# Designing a minibinder for biotin carboxyl carrier protein

The target is the biotin carboxyl carrier protein of acetyl-CoA carboxylase from Myxococcota, or possibly one domain of it.

Target sequence: MSASIEALLSGEEIRAPEPGFFRLLVAADHLVAPGDTIGELEVLGRTIKITAPRITGLVKLVPGPALARRPVAYGEPLFRVATDLAIASAGAAAASQTSAAAEHGLVFRAPTSGRFYGRPTPDKPAFVSVGAEIGAGTTVCLLEVMKTFHRVTYGGHDVPPRAKVREVLVADGADVNQGDALLALEPIA

Starting binder, 67 residues in two helices: NLTIDELEYILMELDEKIDVNEMKLGYLKARGGKEAEERMKETIEDLKTYREGYKKYKAEYEEALSQ

The predicted pose of the binder on its target:
Amino acid sequence: MSASIEALLSGEEIRAPEPGFFRLLVAADHLVAPGDTIGELEVLGRTIKITAPRITGLVKLVPGPALARRPVAYGEPLFRVATDLAIASAGAAAASQTSAAAEHGLVFRAPTSGRFYGRPTPDKPAFVSVGAEIGAGTTVCLLEVMKTFHRVTYGGHDVPPRAKVREVLVADGADVNQGDALLALEPIA
Amino acid sequence: NLTIDELEYILMELDEKIDVNEMKLGYLKARGGKEAEERMKETIEDLKTYREGYKKYKAEYEEALSQ
């Protein structure tokens, strides 16, 4: 009975019940039922088995590095469970709307939906400012997705390796959708 | 046993987690209120785990390099 803990559940999302070093033990499309062992969590020198909460369905993994373990925060998303297999597959056909930000020219876009924060803390200067030159790896913002903060760095195939910031298109604390324009850019050539 | 490459990745991820969670604490502190304080407690525990993990894996990494 000792050394196991039930994962948190939010909708169809399985979340970490404690901070630690998570190892996933189930594969994509594996059927999960309540009480199944789905992973392990190493917390300050002890290993805890993670059991599935009251949900049944197929494992859907979030893209990421395929490592033996990774650090996770309390409540951090681990994976999703598809509970209605026919409806889940139909939902994947909904392509996102074409970019409404085409009027801004060259832009850097949000990689996910979330709440935008353009500075490290509220009382510090913005990560990027109008007129600054930025390149791959430059921090653009933080995105708050649910309870988790993510650093967003400049890059990707849709933007040049270096660019000048023409405009910051989103205010601090504003909600954005995946694909929304965050920065308008100018080529440096 | 973790490889040098796996240890480097884990240390990189821990640096990122620590940095991002320290910034998160700043925003939660500014937001204020009961829910923000509870999230701050959770974040502090996360940071404790990440900092202890960093020490552990850094030592393992340095040991692996000395082999």

The starting site includes the target's Tyr117 and Phe149, a loop containing Pro120 and Pro122, and the charged residues Glu144, Lys147 and Arg151. All structures and binding changes here are computed, with nothing measured in the lab. Each trial mutates the baseline, the best design so far, and is compared with it.

## Helix 2 and the proline loop

Trial 1 puts threonine in place of the binder's Tyr50 and arginine in place of Lys56. Predicted affinity is essentially unchanged, so the baseline stays. The binder shifts, but neither position holds a steady target contact before or after.

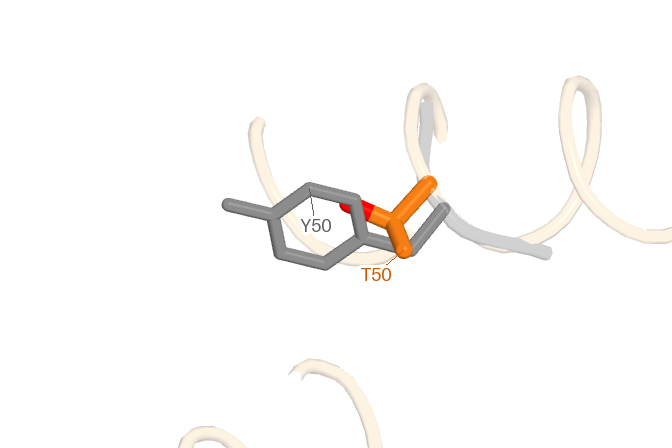
Threonine in place of Tyr50, with no target residue near enough to draw; close-ups show old side chains gray, new ones orange and target residues blue. Dashes in these pictures mark polar contacts in a single prediction; the text goes by what most predictions agree on, which may be fewer bonds.

With histidine in place of Tyr27 and glutamate in place of Arg39, trial 2 is a better predicted binder and becomes the baseline. Histidine loses packing on the target's Arg119 and Leu142, but keeps the hydrogen bond to Arg119's backbone and adds one to Pro120's. Glu39 trades a salt bridge with the target's Glu144 for a like-charge approach, and loses a hydrogen bond to Lys147's backbone. Histidine seems the likelier help, though it is not tested alone.

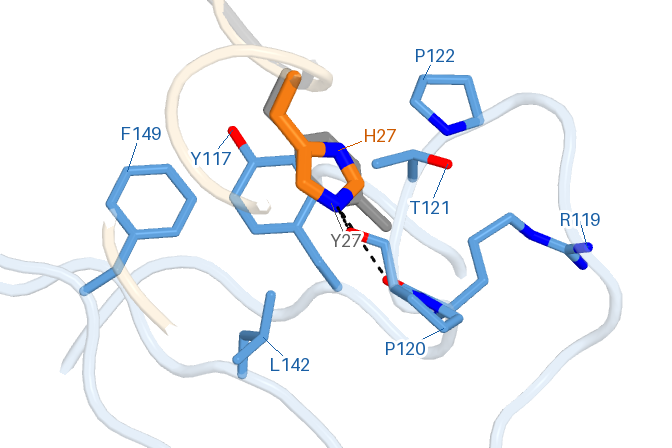
Histidine in place of Tyr27, beside the target's Tyr117, Arg119 to Pro122, and Phe149.

Trial 3 has tyrosine in place of His27 and lysine in place of Ala30, and predicted affinity falls. In a different binding arrangement, Lys30 still rests on the target's Pro122, while tyrosine lacks the bond to Pro120's backbone. Either mutation could be responsible, and neither is kept.

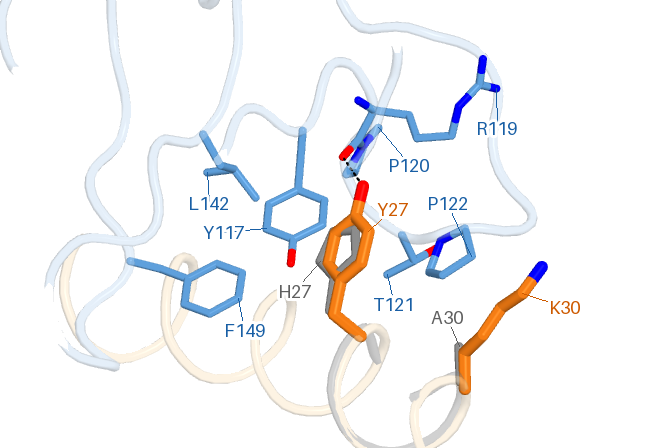
Tyrosine in place of His27 and lysine in place of Ala30, near the target's Tyr117, Pro120 and Pro122.

## Along helix 1

Methionine in place of Leu14, in trial 4, leaves predicted affinity about level and is not adopted. Leucine has no steady contact here, and methionine only grazes the target's Leu44.

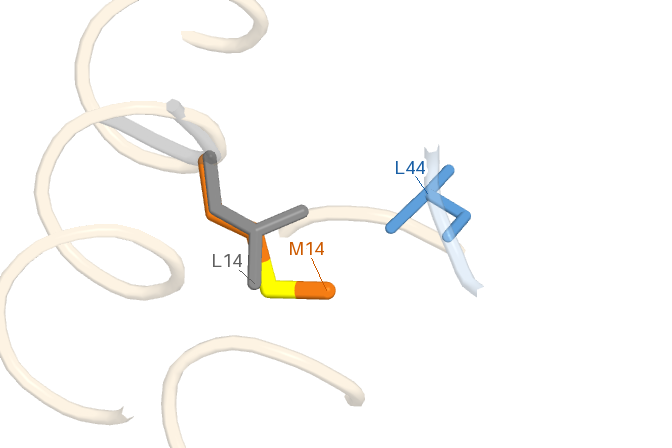
Methionine in place of Leu14, near the target's Leu44.

Trial 5, with glutamate in place of Ala30 and tyrosine in place of Arg31, is disfavored by the calculation and dropped. The binder shifts, its Thr49 meeting the target's Leu31, and Glu30 stays on Pro122. Tyr31 packs on the target's Tyr117, but arginine's hydrogen bond to that residue and salt bridge with Glu144 are gone.

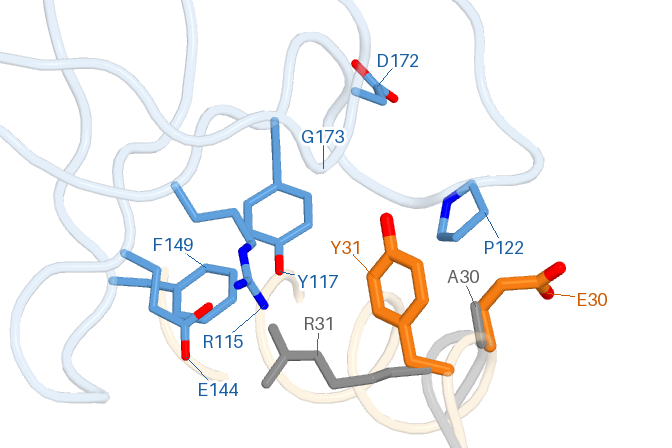
Tyrosine in place of Arg31 and glutamate in place of Ala30, near the target's Tyr117, Pro122 and Glu144.

Trial 6 combines glutamine in place of Lys17 with tyrosine in place of His27. Predicted affinity decreases, and the baseline stands. Position 17 has no steady contact either way, while tyrosine, in a shifted binder, again misses the target's Pro120 backbone. The repetition suggests that this hydrogen bond matters.

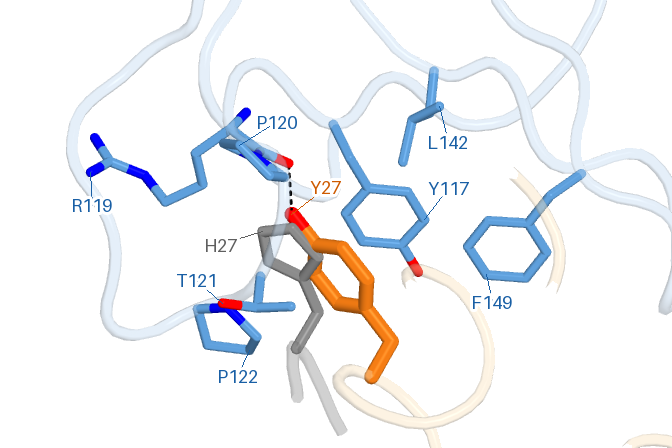
Tyrosine in place of His27, beside the target's Tyr117, Arg119 to Pro122, and Phe149.

Aspartate in place of Glu13 and tyrosine in place of Arg31 make trial 7 a poorer predicted binder, so both are discarded. Asp13 merely brushes the target's Pro19, Val43 and Leu44. Tyr31 again replaces polar links to the target's Tyr117 and Glu144 with simple packing. Those links probably outweigh arginine's drawback, its closeness to the target's positive Arg115.

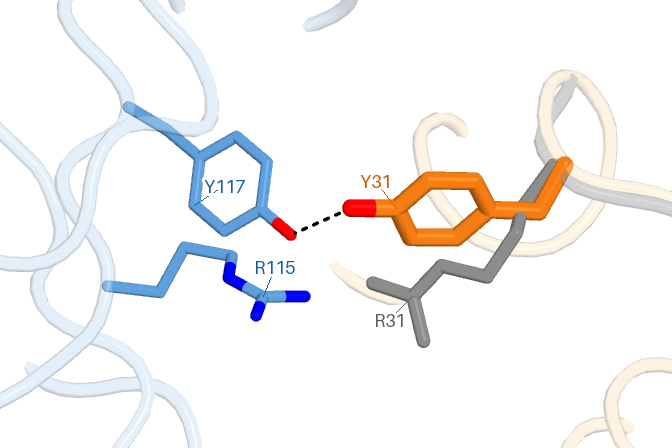
Tyrosine in place of Arg31, near the target's Arg115 and Tyr117.

In trial 8, lysine goes in place of both Glu16 and Arg31. Predicted affinity falls sharply, and neither mutation is kept. The variant cannot be placed reliably, so only the old contacts guide us. Glu16 forms a salt bridge with the target's Arg151, which lysine would likely repel. Lys31 keeps its charge but may not reproduce arginine's bonding to both Tyr117 and Glu144.

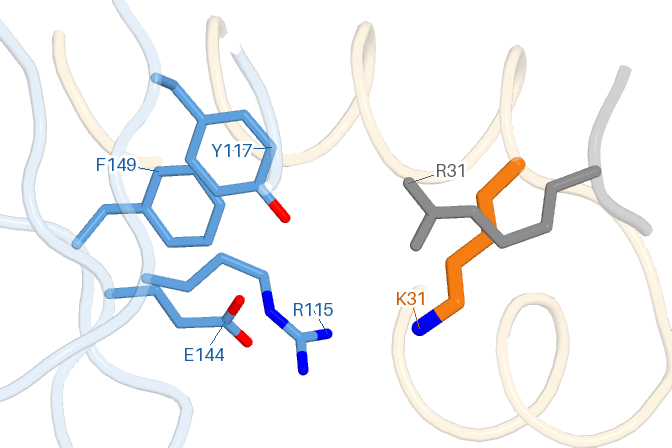
Lysine in place of Arg31, with the target's Arg115, Tyr117, Glu144 and Phe149.

Trial 9 tests threonine in place of Leu14 and valine in place of Lys24, and is strongly disfavored by the calculation. The baseline stays, and no dependable complex emerges. Leu14 has no steady contact, whereas Lys24 lies against the target's Phe149 and hydrogen-bonds to Lys147's backbone. Valine's short, nonpolar side chain cannot supply that bond, a plausible cause.

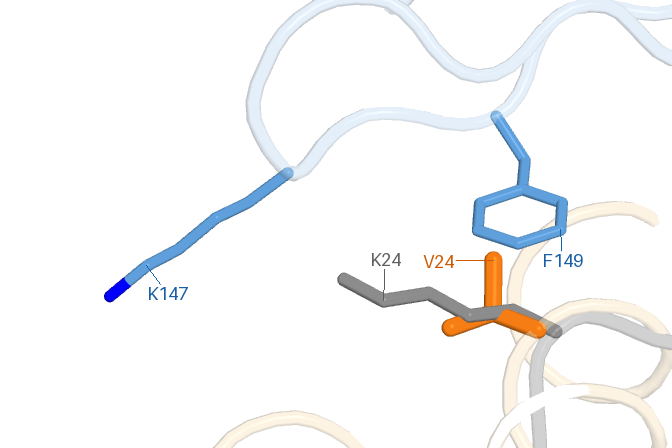
Valine in place of Lys24, overlaid on the baseline complex near the target's Lys147 and Phe149.

With tyrosine in place of Val20 and phenylalanine in place of Met23, trial 10 is a much poorer predicted binder and is set aside. In the baseline, Val20 touches the target's Phe149, and Met23 nestles against Pro120, Phe127 and Leu142. Bulky rings may crowd these spots, but the variant's position is too uncertain to tell.

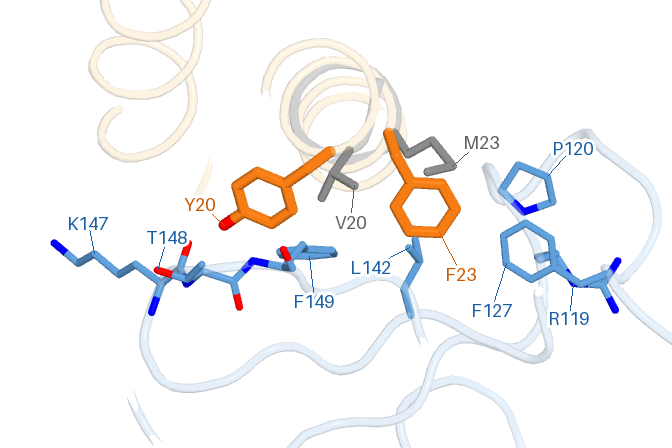
Tyrosine in place of Val20 and phenylalanine in place of Met23, overlaid near the target's Pro120, Phe127, Leu142 and Phe149.

Trial 11 puts tryptophan in place of His27. Predicted affinity rises, making this the baseline. Tryptophan keeps the hydrogen bonds to the target's Arg119 and Pro120 backbones, and gives up packing on Pro120 while gaining it on Arg119 and Asp172. Like histidine, and unlike tyrosine, it has a ring NH, and its broader face probably adds useful packing.

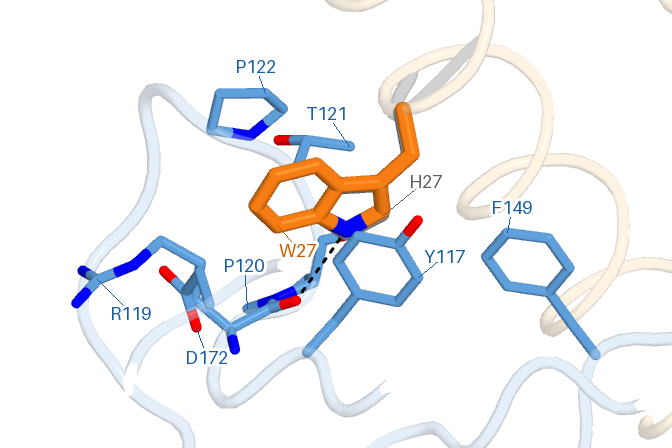
Tryptophan in place of His27, among the target's Tyr117, Arg119 to Pro122, Phe149 and Asp172.

## The N-terminus and both helices

Arginine in place of Leu2 and methionine in place of Glu39 are favored by the calculation in trial 12, and both carry forward. Where leucine had no steady contact, Arg2 forms a salt bridge with the target's Asp36 and a hydrogen bond to Pro34's backbone. Met39 still packs on the target's Lys147, without a negative charge beside Glu144. The binder's Tyr9, Lys17 and Thr49 also gain contacts, so credit cannot be assigned.

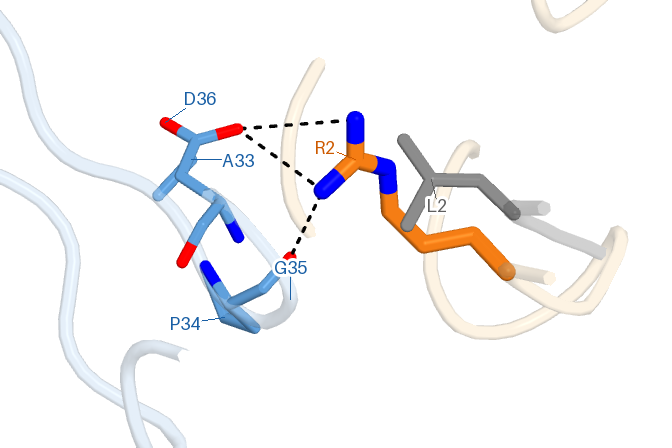
Arginine in place of Leu2, beside the target's Ala33 to Asp36.

Trial 13 has aspartate in place of Trp27. Predicted affinity decreases steeply, and tryptophan stays. No trustworthy complex is found, but a small anion presumably cannot replace a ring that packs against the target's Tyr117, Pro122 and Phe149.

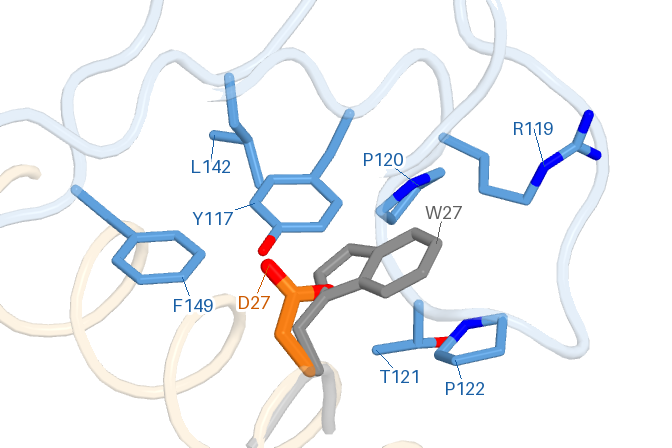
Aspartate in place of Trp27, overlaid near the target's Tyr117, Arg119 to Pro122, and Phe149.

Valine in place of Leu14 and threonine in place of Tyr57 make trial 14 a far poorer predicted binder, and neither is retained. In the current baseline, Leu14 contacts the target's Leu31, while Tyr57 packs on Ala33 and hydrogen-bonds to Asp36. Shorter side chains might fall short of these partners or destabilize the helices, though the variant's placement is unresolved.

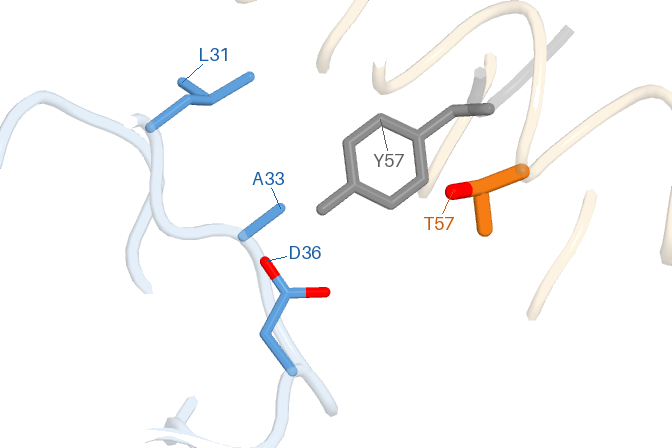
Threonine in place of Tyr57, overlaid near the target's Leu31, Ala33 and Asp36.

Trial 15 uses lysine in place of Arg2 and aspartate in place of Glu16. Predicted affinity hardly moves, so the baseline remains. Asp16 preserves the salt bridge with the target's Arg151, but Lys2 loses arginine's contacts. As the binder shifts, its Tyr9 and Ile10 lose partners while Glu6 and Tyr9 find new ones, perhaps compensating.

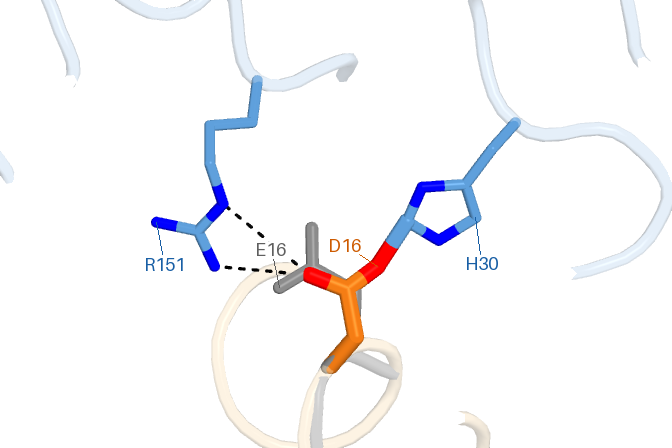
Aspartate in place of Glu16, near the target's His30 and Arg151.

With tyrosine in place of Glu13 and glutamate in place of Asp46, predicted affinity increases in trial 16, and both are kept. Glu13 only skims the target's Thr56, whereas tyrosine packs on Thr56, Gly57, Thr83 and Leu85 and hydrogen-bonds to Thr83's backbone. Position 46 stays on the target's Leu58. Elsewhere, the binder's Asp5 pairs with the target's Arg54, and Tyr9 gains contacts while Lys17 and Thr49 lose some. Tyr13 is the likelier contributor, but is not isolated.

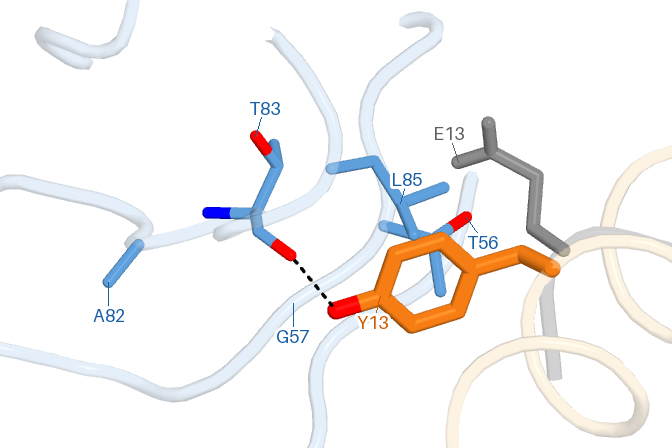
Tyrosine in place of Glu13, beside the target's Thr56, Gly57, Ala82, Thr83 and Leu85.

## The whole interface

The best design comes from trial 16. It carries Arg2, Tyr13, Trp27, Met39 and Glu46, and is a far better predicted binder than the start, with a confidently modelled interface.

Final sequence: NRTIDELEYILMYLDEKIDVNEMKLGWLKARGGKEAEEMMKETIEELKTYREGYKKYKAEYEEALSQ

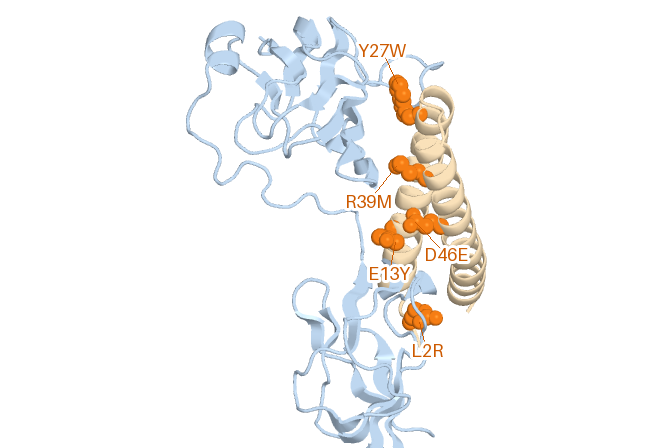
The final complex, with the target pale blue, the binder pale orange and side chains that differ from the start as orange spheres.

The clearest lesson is that the predictions favor a large ring with a hydrogen-bond donor at binder position 27, ideally tryptophan, against the target's Tyr117, Phe149 and proline loop. Paired mutations more tentatively support arginine at 31 for the target's Glu144, an acid at 16 for Arg151, lysine at 24 for Lys147's backbone, and valine and methionine at 20 and 23.

Elsewhere, the favored design has neutral methionine at 39, leucine at 14, and tyrosines at 13 and 57 that combine packing with hydrogen bonding; arginine at 2 appears replaceable. The predictions argue against aspartate at 27 and, less certainly, against tyrosine at 31, positive charge at 16, bulky rings at 20 and 23, and shortening the side chains at 14, 24 and 57.